Side-chain replacements in a minibinder against a Rhizobium Arc family DNA-binding protein

The target is an Arc family DNA-binding protein from Rhizobium, possibly a single domain of it.

Target sequence: MSDDSPSRALDKIIIRVPDGLRERIQRAAAKNGRSVNAELVTLLERTYPLPSKLDQHIKEIVDLIVKSPSDQRDYLWDSVAQKINAARFKPEE

Starting binder sequence: MSPADRRRMRELEAERRALNRRSQRIANRMVANGDGPDARRDTAALERALARNGRVLQEMRELA

Predicted structure:
Amino acid sequence: MSDDSPSRALDKIIIRVPDGLRERIQRAAAKNGRSVNAELVTLLERTYPLPSKLDQHIKEIVDLIVKSPSDQRDYLWDSVAQKINAARFKPEE
Amino acid sequence: MSPADRRRMRELEAERRALNRRSQRIANRMVANGDGPDARRDTAALERALARNGRVLQEMRELA
């Protein structure tokens, strides 16, 4: 049965690291003004981004708009903004 | 529409255009960088710009 505390509901991974790596991570985290856990999570989220239907659709839309003539760009950006506000942060699927 | 409403509409149209330029700059960066380490940051920035632009468009509809 999982812990009902919000901080204890987080998933965890246990890893073994070679000699010296822990210290290098500690120094990098300190330079960035964050904990070792935050440093690692930031790196992992960059390396293994969470795929979502919104992220996937936005990239396809972005690619199309960047290739569009400049006189169509206001129309296209307006259309995307209207669709996002109509969705109200709810993916359709 | 009243003269005050016309002035507000022009202000909203200017903000809309500024947000569209910001969205275009972010989009250009996303295409150049691909799925690199900054992709999540850029997607979040684009989503924020689009959300604000949608609010501006809604206000413009309410004035019309």

All structures and effects on binding are computed rather than measured, and reflect how a structure prediction model judges the interface.

The first candidate, N20H in binder helix 1, ranks better than the starting design. Asn20 hydrogen-bonds to target Asp74 and Asp78 and touches target Trp77, whereas His20 rests against both aspartates and keeps the bond to Asp78. Binder Asn53 also gains a bond to that aspartate, while binder Gln24 loses contact with target Arg73. A longer hydrogen-bond donor may suit this acidic patch. The candidate becomes the parent for further replacements.

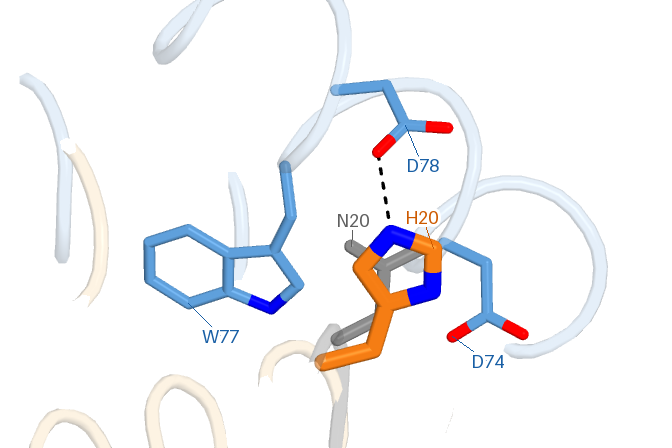
N20H near target Asp74, Trp77 and Asp78, with the old side chain in gray, the new one in orange and target residues in blue. The close-ups each come from a single predicted structure, whose polar contacts are dashed; only those that persist from model to model count as bonds in the text.

L46F, in binder helix 2, is predicted to weaken binding greatly. Leu46 lies against target Ile58 and Trp77, and the phenylalanine reaches target Val62 as well. However, binder His20 no longer rests on target Asp78, and binder Glu47 leaves target Leu54. The ring probably demands more room than this hydrophobic site offers, so Leu46 stays.

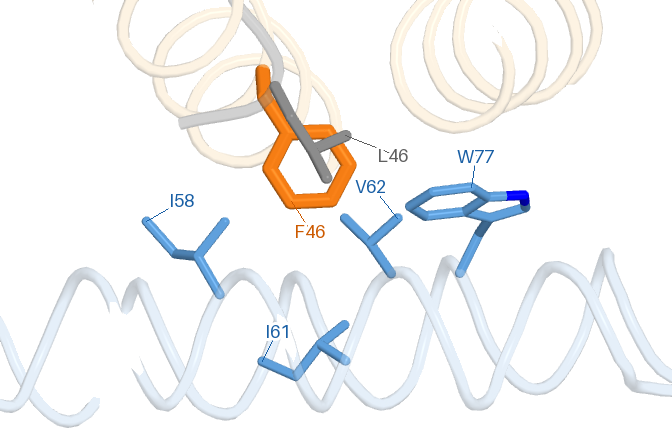
L46F with target Ile58, Ile61, Val62 and Trp77.

With T43I + N53H, both in binder helix 2, predicted binding is improved. Ile43 retains the threonine's contacts with target Asp55 and Ile58 and extends to Lys59. His53 preserves the asparagine's bond to target Asp78 and its contact with Ala81, while also lying against Trp77 and Asp78. Binder His20 gains a bond to the backbone of target Asp74. Either replacement could help by covering more surface, and both pass into the new parent.

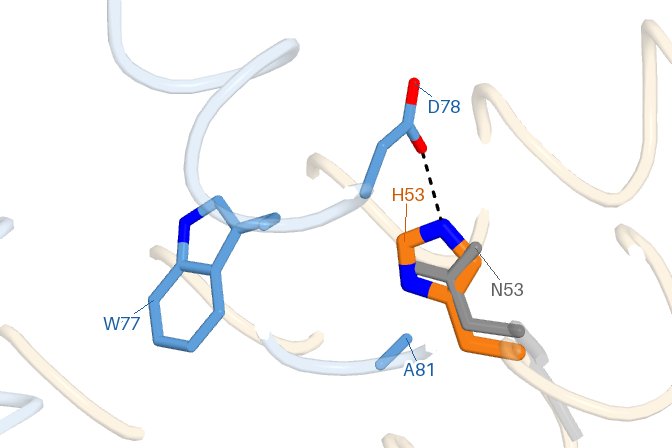
N53H with target Trp77, Asp78 and Ala81.

A27F + E47R ranks far worse, and the model cannot place the binder reliably. In the parent, Ala27 of helix 1 sits against target Val62 and Trp77, while Glu47 of helix 2 touches target Leu54 and Ile58 near the like-charged Asp55. Arginine could relieve that repulsion, but its effect cannot be separated from possible crowding by the phenylalanine. Neither is kept.

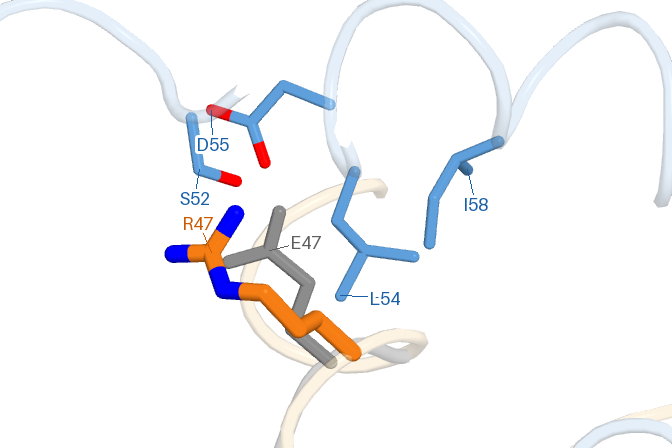
E47R, overlaid on the parent's pose, with target Ser52, Leu54, Asp55 and Ile58.

H20Q leaves predicted binding essentially unchanged. Like the histidine, binder Gln20 hydrogen-bonds to the target's Asp74 backbone and to Asp78, although it no longer rests on the latter. This suggests that reach and hydrogen bonding matter more here than the ring itself. The parent retains His20.

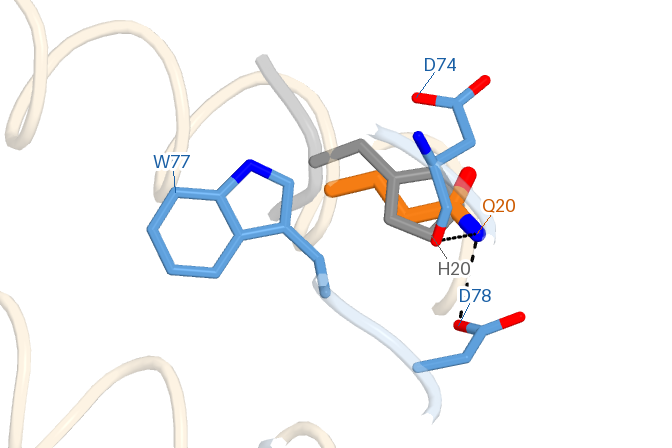
H20Q with target Asp74, Trp77 and Asp78.

H20D + Q24R, in binder helix 1, is predicted to destabilize the complex severely, and no dependable binding arrangement emerges. Asp20 would put a negative charge beside target Asp74 and Asp78, while Arg24 replaces a glutamine that hydrogen-bonds to target Trp77. Either change could be responsible, and both are dropped.

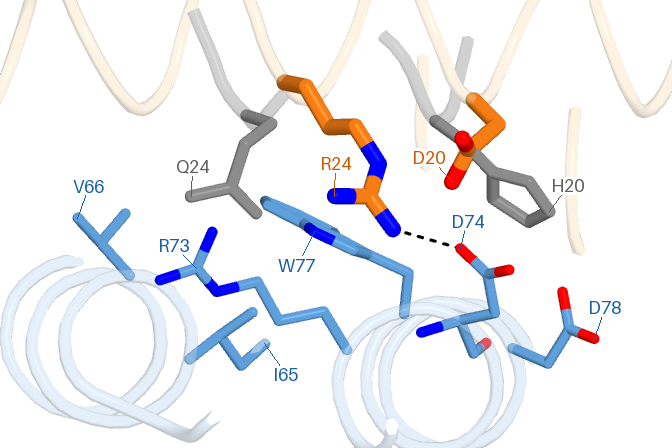
H20D + Q24R with target Ile65, Val66, Arg73, Asp74, Trp77 and Asp78.

The modelled interaction gets much weaker with S23F, in binder helix 1. Both serine and phenylalanine touch target Trp77, but binder His53 now loses that residue, and binder His20 and Glu47 lose close contact with target Asp78 and Leu54, respectively. The bulky ring probably shifts the binder on the target. Ser23 remains.

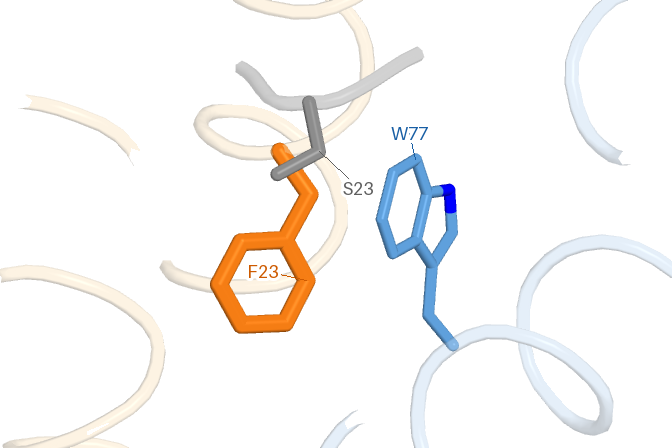
S23F with target Trp77.

A51L, in binder helix 2, ranks about level with the parent. The alanine has no persistent partner, whereas leucine reaches target Ile84 and Arg88. Added contact at this apparent edge of the interface brings no predicted benefit, and it is not carried forward.

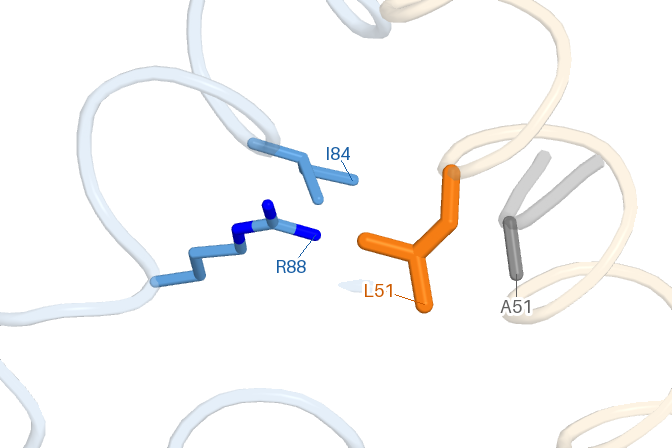
A51L with target Ile84 and Arg88.

For D35N + L57R, predicted binding is sharply reduced and the binder's position becomes uncertain. Asp35, in the binder's loop, forms a salt bridge with target Lys59 that neutral asparagine cannot reproduce. Leu57, in helix 2, lies against target Asp78 and Gln82, where a long, charged arginine may fit poorly. The cost cannot be assigned to either, and the parent stands.

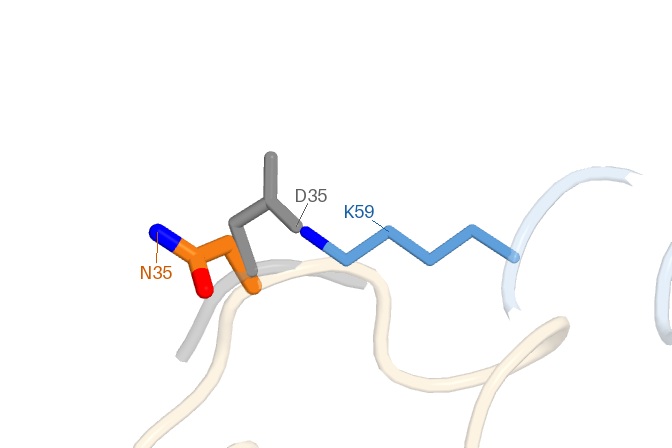
D35N, overlaid on the parent's pose, with target Lys59.

S23D has no appreciable effect on predicted binding. The binder's new aspartate touches target Trp77 just as the serine does. Taken with the phenylalanine result, this suggests that position 23 is more sensitive to bulk than to charge. Serine is kept.

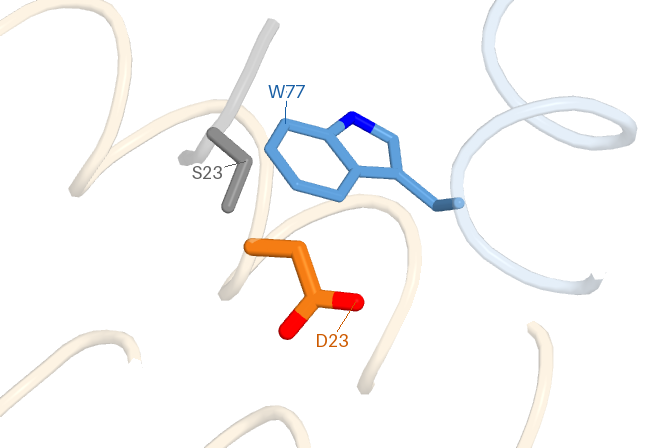
S23D with target Trp77.

M30H + V31W, in binder helix 1, ranks worse. Met30 rests on target Val62, whereas histidine only grazes Val62 and Lys59. Trp31 keeps the valine's contact with target Val66 and spreads to Asp63 and Lys67. Poorer hydrophobic cover of Val62 or an awkward fit of the tryptophan could explain the result, and the pair is discarded.

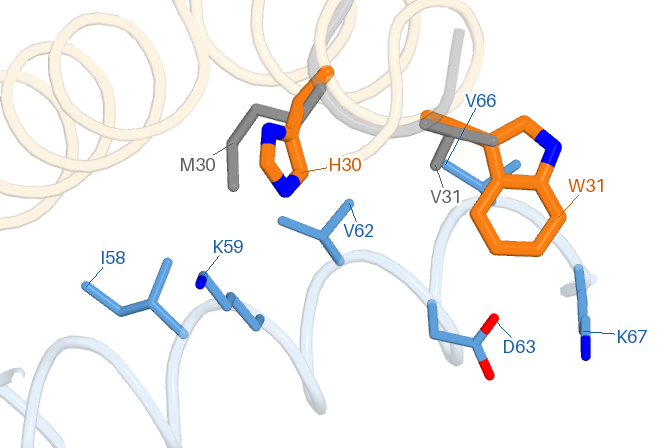
M30H + V31W with target Ile58, Lys59, Val62, Asp63, Val66 and Lys67.

H53Y is predicted to weaken binding substantially. Binder Tyr53 reproduces the histidine's contacts with target Trp77, Asp78 and Ala81, including the hydrogen bond. Binder His20, however, loses its hold on target Asp78, trades its bond to the Asp74 backbone for one to the side chain, and meets Trp77. The larger ring seems to disturb its neighbor, so His53 stays.

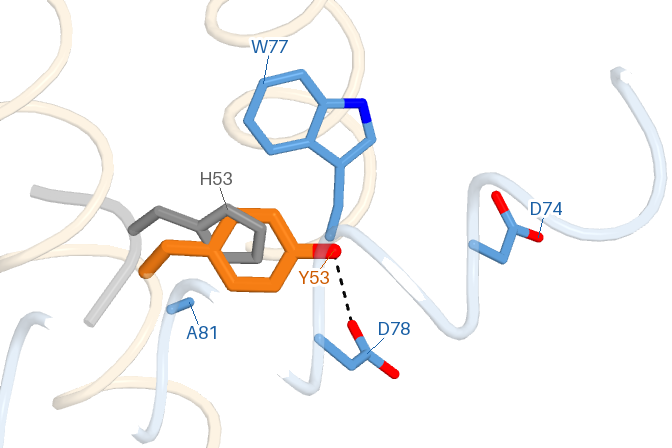
H53Y with target Asp74, Trp77, Asp78 and Ala81.

R16N + Q24A, in binder helix 1, ranks far below the parent and yields no trustworthy model of the complex. It removes the charge behind Arg16's salt bridge with target Asp78 and the amide through which Gln24 bonds to target Trp77. At least one of these residues appears important, and both are retained.

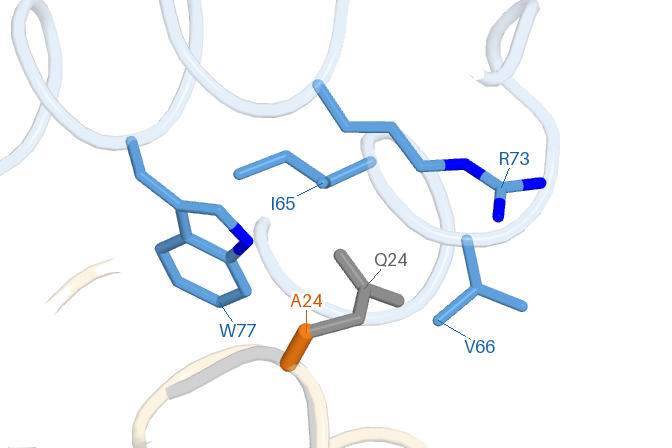
Q24A, overlaid on the parent's pose, with target Ile65, Val66, Arg73 and Trp77.

A27F alone is predicted to destabilize the complex greatly, again leaving the binder without a well-defined position. The space that binder Ala27 occupies against target Val62 and Trp77 is probably too small for a ring. This replacement suffices to account for the result of A27F + E47R, and it is not adopted.

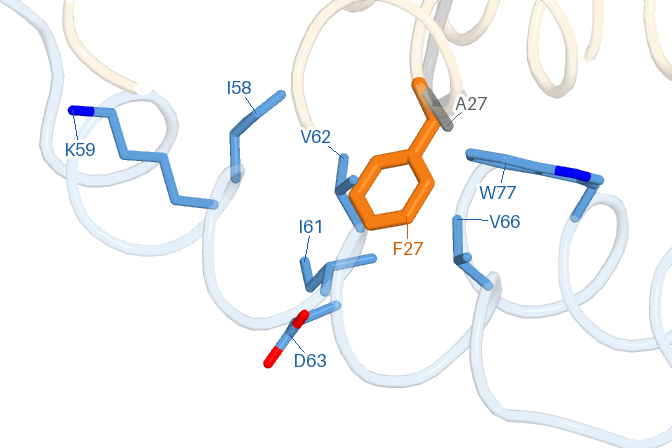
A27F, overlaid on the parent's pose, with target Ile58, Lys59, Ile61, Val62, Asp63, Val66 and Trp77.

Predicted binding is about the same with R61K, in binder helix 2. The arginine only brushes target Gln82 and the lysine has no lasting contact, so the position appears to contribute little. The parent is unchanged.

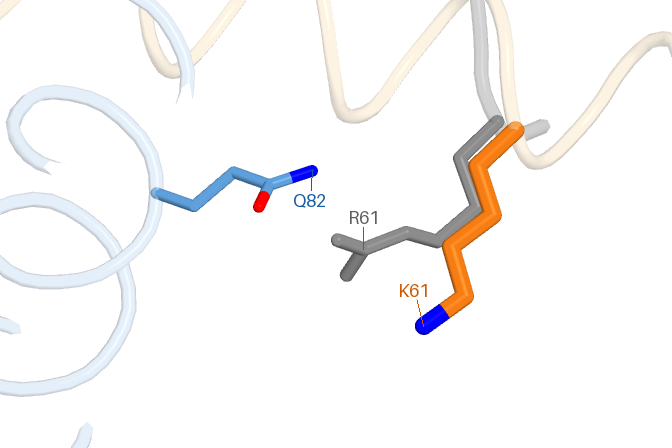
R61K with target Gln82.

With A27F + E47Y, the modelled interaction gets far weaker and the binder cannot be placed with confidence. Tyrosine would remove the binder's negative charge near target Asp55. Since Phe27 has this outcome by itself, the candidate says little about position 47, and it is set aside.

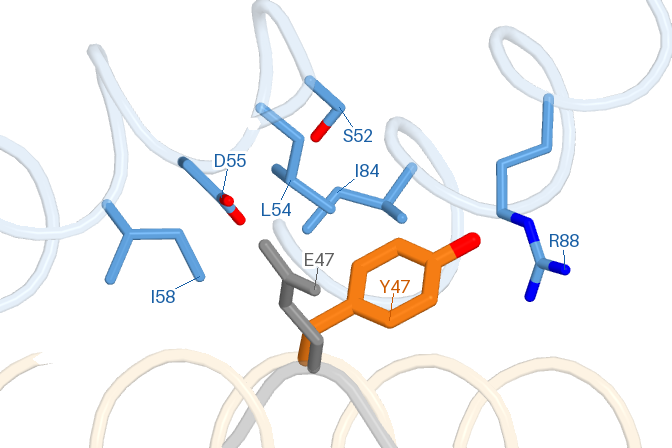
E47Y, overlaid on the parent's pose, with target Ser52, Leu54, Asp55, Ile58, Ile84 and Arg88.

L57I ranks much like the parent. Binder Ile57 meets target Asp78 and Gln82 as leucine does. Binder Arg61 gains a hydrogen bond to target Gln82, while binder His20 loses its bond to the target's Asp74 backbone. The similarly sized side chains seem interchangeable, and leucine is kept.

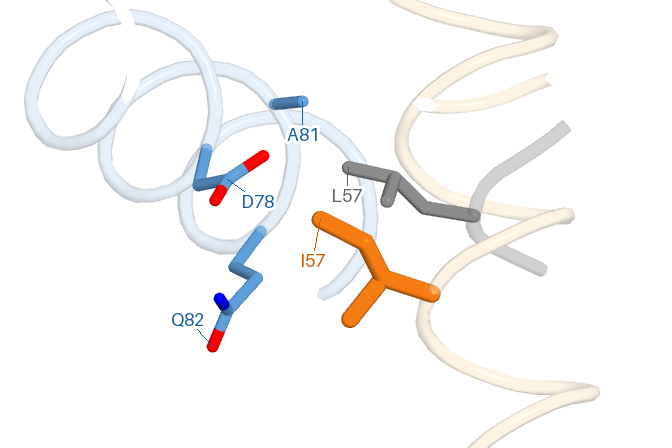
L57I with target Asp78, Ala81 and Gln82.

A27V markedly reduces predicted binding. Valine keeps the alanine's contacts with target Val62 and Trp77 and adds Ile65, and binder Glu47 gains a salt bridge to target Arg88. Yet binder Val31 leaves target Val66, and binder His20 no longer rests on target Asp78 or bonds to the Asp74 backbone. Even modest extra bulk appears to displace helix 1, so Ala27 remains.

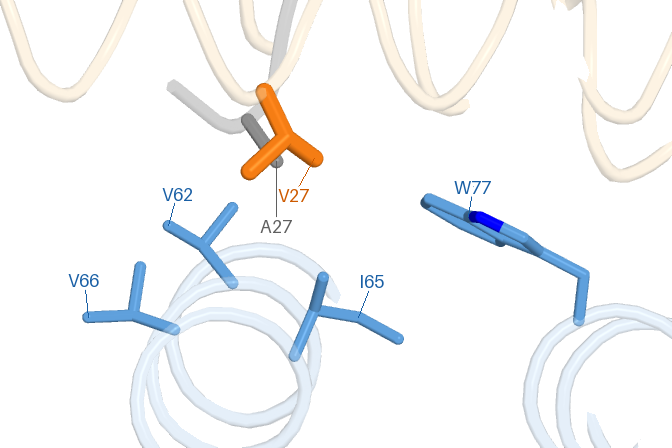
A27V with target Val62, Ile65, Val66 and Trp77.

E47L is predicted to strengthen binding. Binder Glu47 touches target Leu54 and Ile58 but holds a negative charge close to target Asp55. Leucine keeps only the Ile58 contact, so the gain probably comes from removing the repulsion and placing a nonpolar side chain on a hydrophobic surface. This replacement is carried forward.

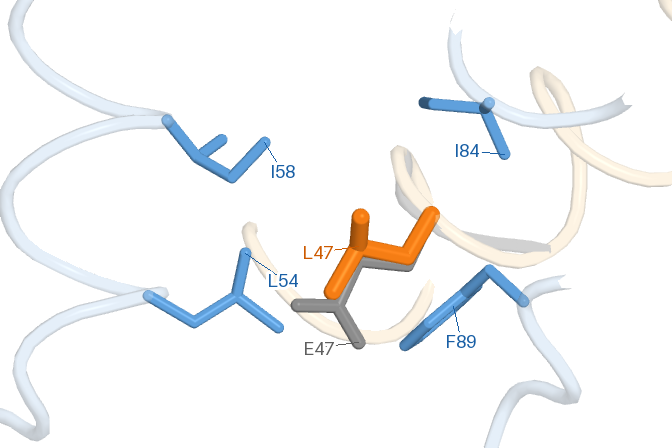
E47L, with the earlier binder overlaid on the new pose, beside target Leu54, Ile58, Ile84 and Phe89.

The best design overall is N20H + T43I + E47L + N53H, which ranks far better than the start and has a confidently predicted interface.

Final binder sequence: MSPADRRRMRELEAERRALHRRSQRIANRMVANGDGPDARRDIAALLRALARHGRVLQEMRELA

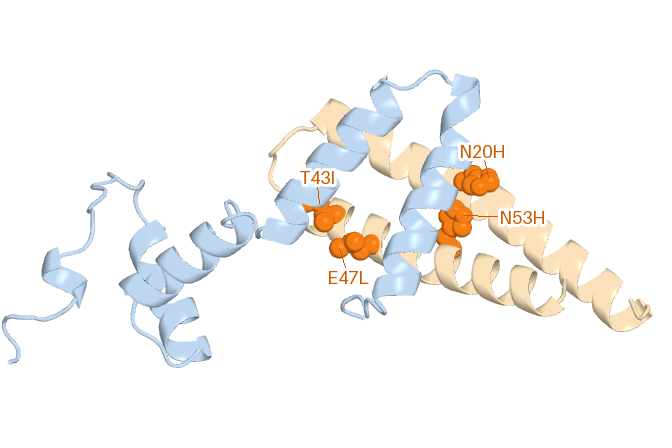
The final complex, with the target in pale blue, the binder in pale orange and side chains that differ from the start as orange spheres.

The predictions favor a binder that closely surrounds target Trp77 and covers the neighboring hydrophobic surface. Binder position 27 needs to stay as small as alanine, and position 23 accepts compact serine or aspartate. Aliphatic side chains suit binder positions 43, 46 and 47 near target Ile58, while binder Leu50 covers target Trp77, Val80, Ala81 and Ile84. Binder Met30 and Val31 cover target Val62 and Val66, and either leucine or isoleucine serves at binder position 57.

Around target Asp74 and Asp78, the predictions favor hydrogen-bond donors of the right length, namely histidine or glutamine at binder position 20 and histidine at 53. Binder Arg16, Gln24 and Asp35, which pair with target Asp78, Trp77 and Lys59, are best kept, although none is tested alone. The predictions disfavor negative charge near target Asp55, and possibly near Asp74 and Asp78, as well as phenylalanine at binder positions 23, 27 or 46, valine at 27 and tyrosine at 53. Added bulk at these positions appears to cost more in neighboring interactions than it gains in new contact.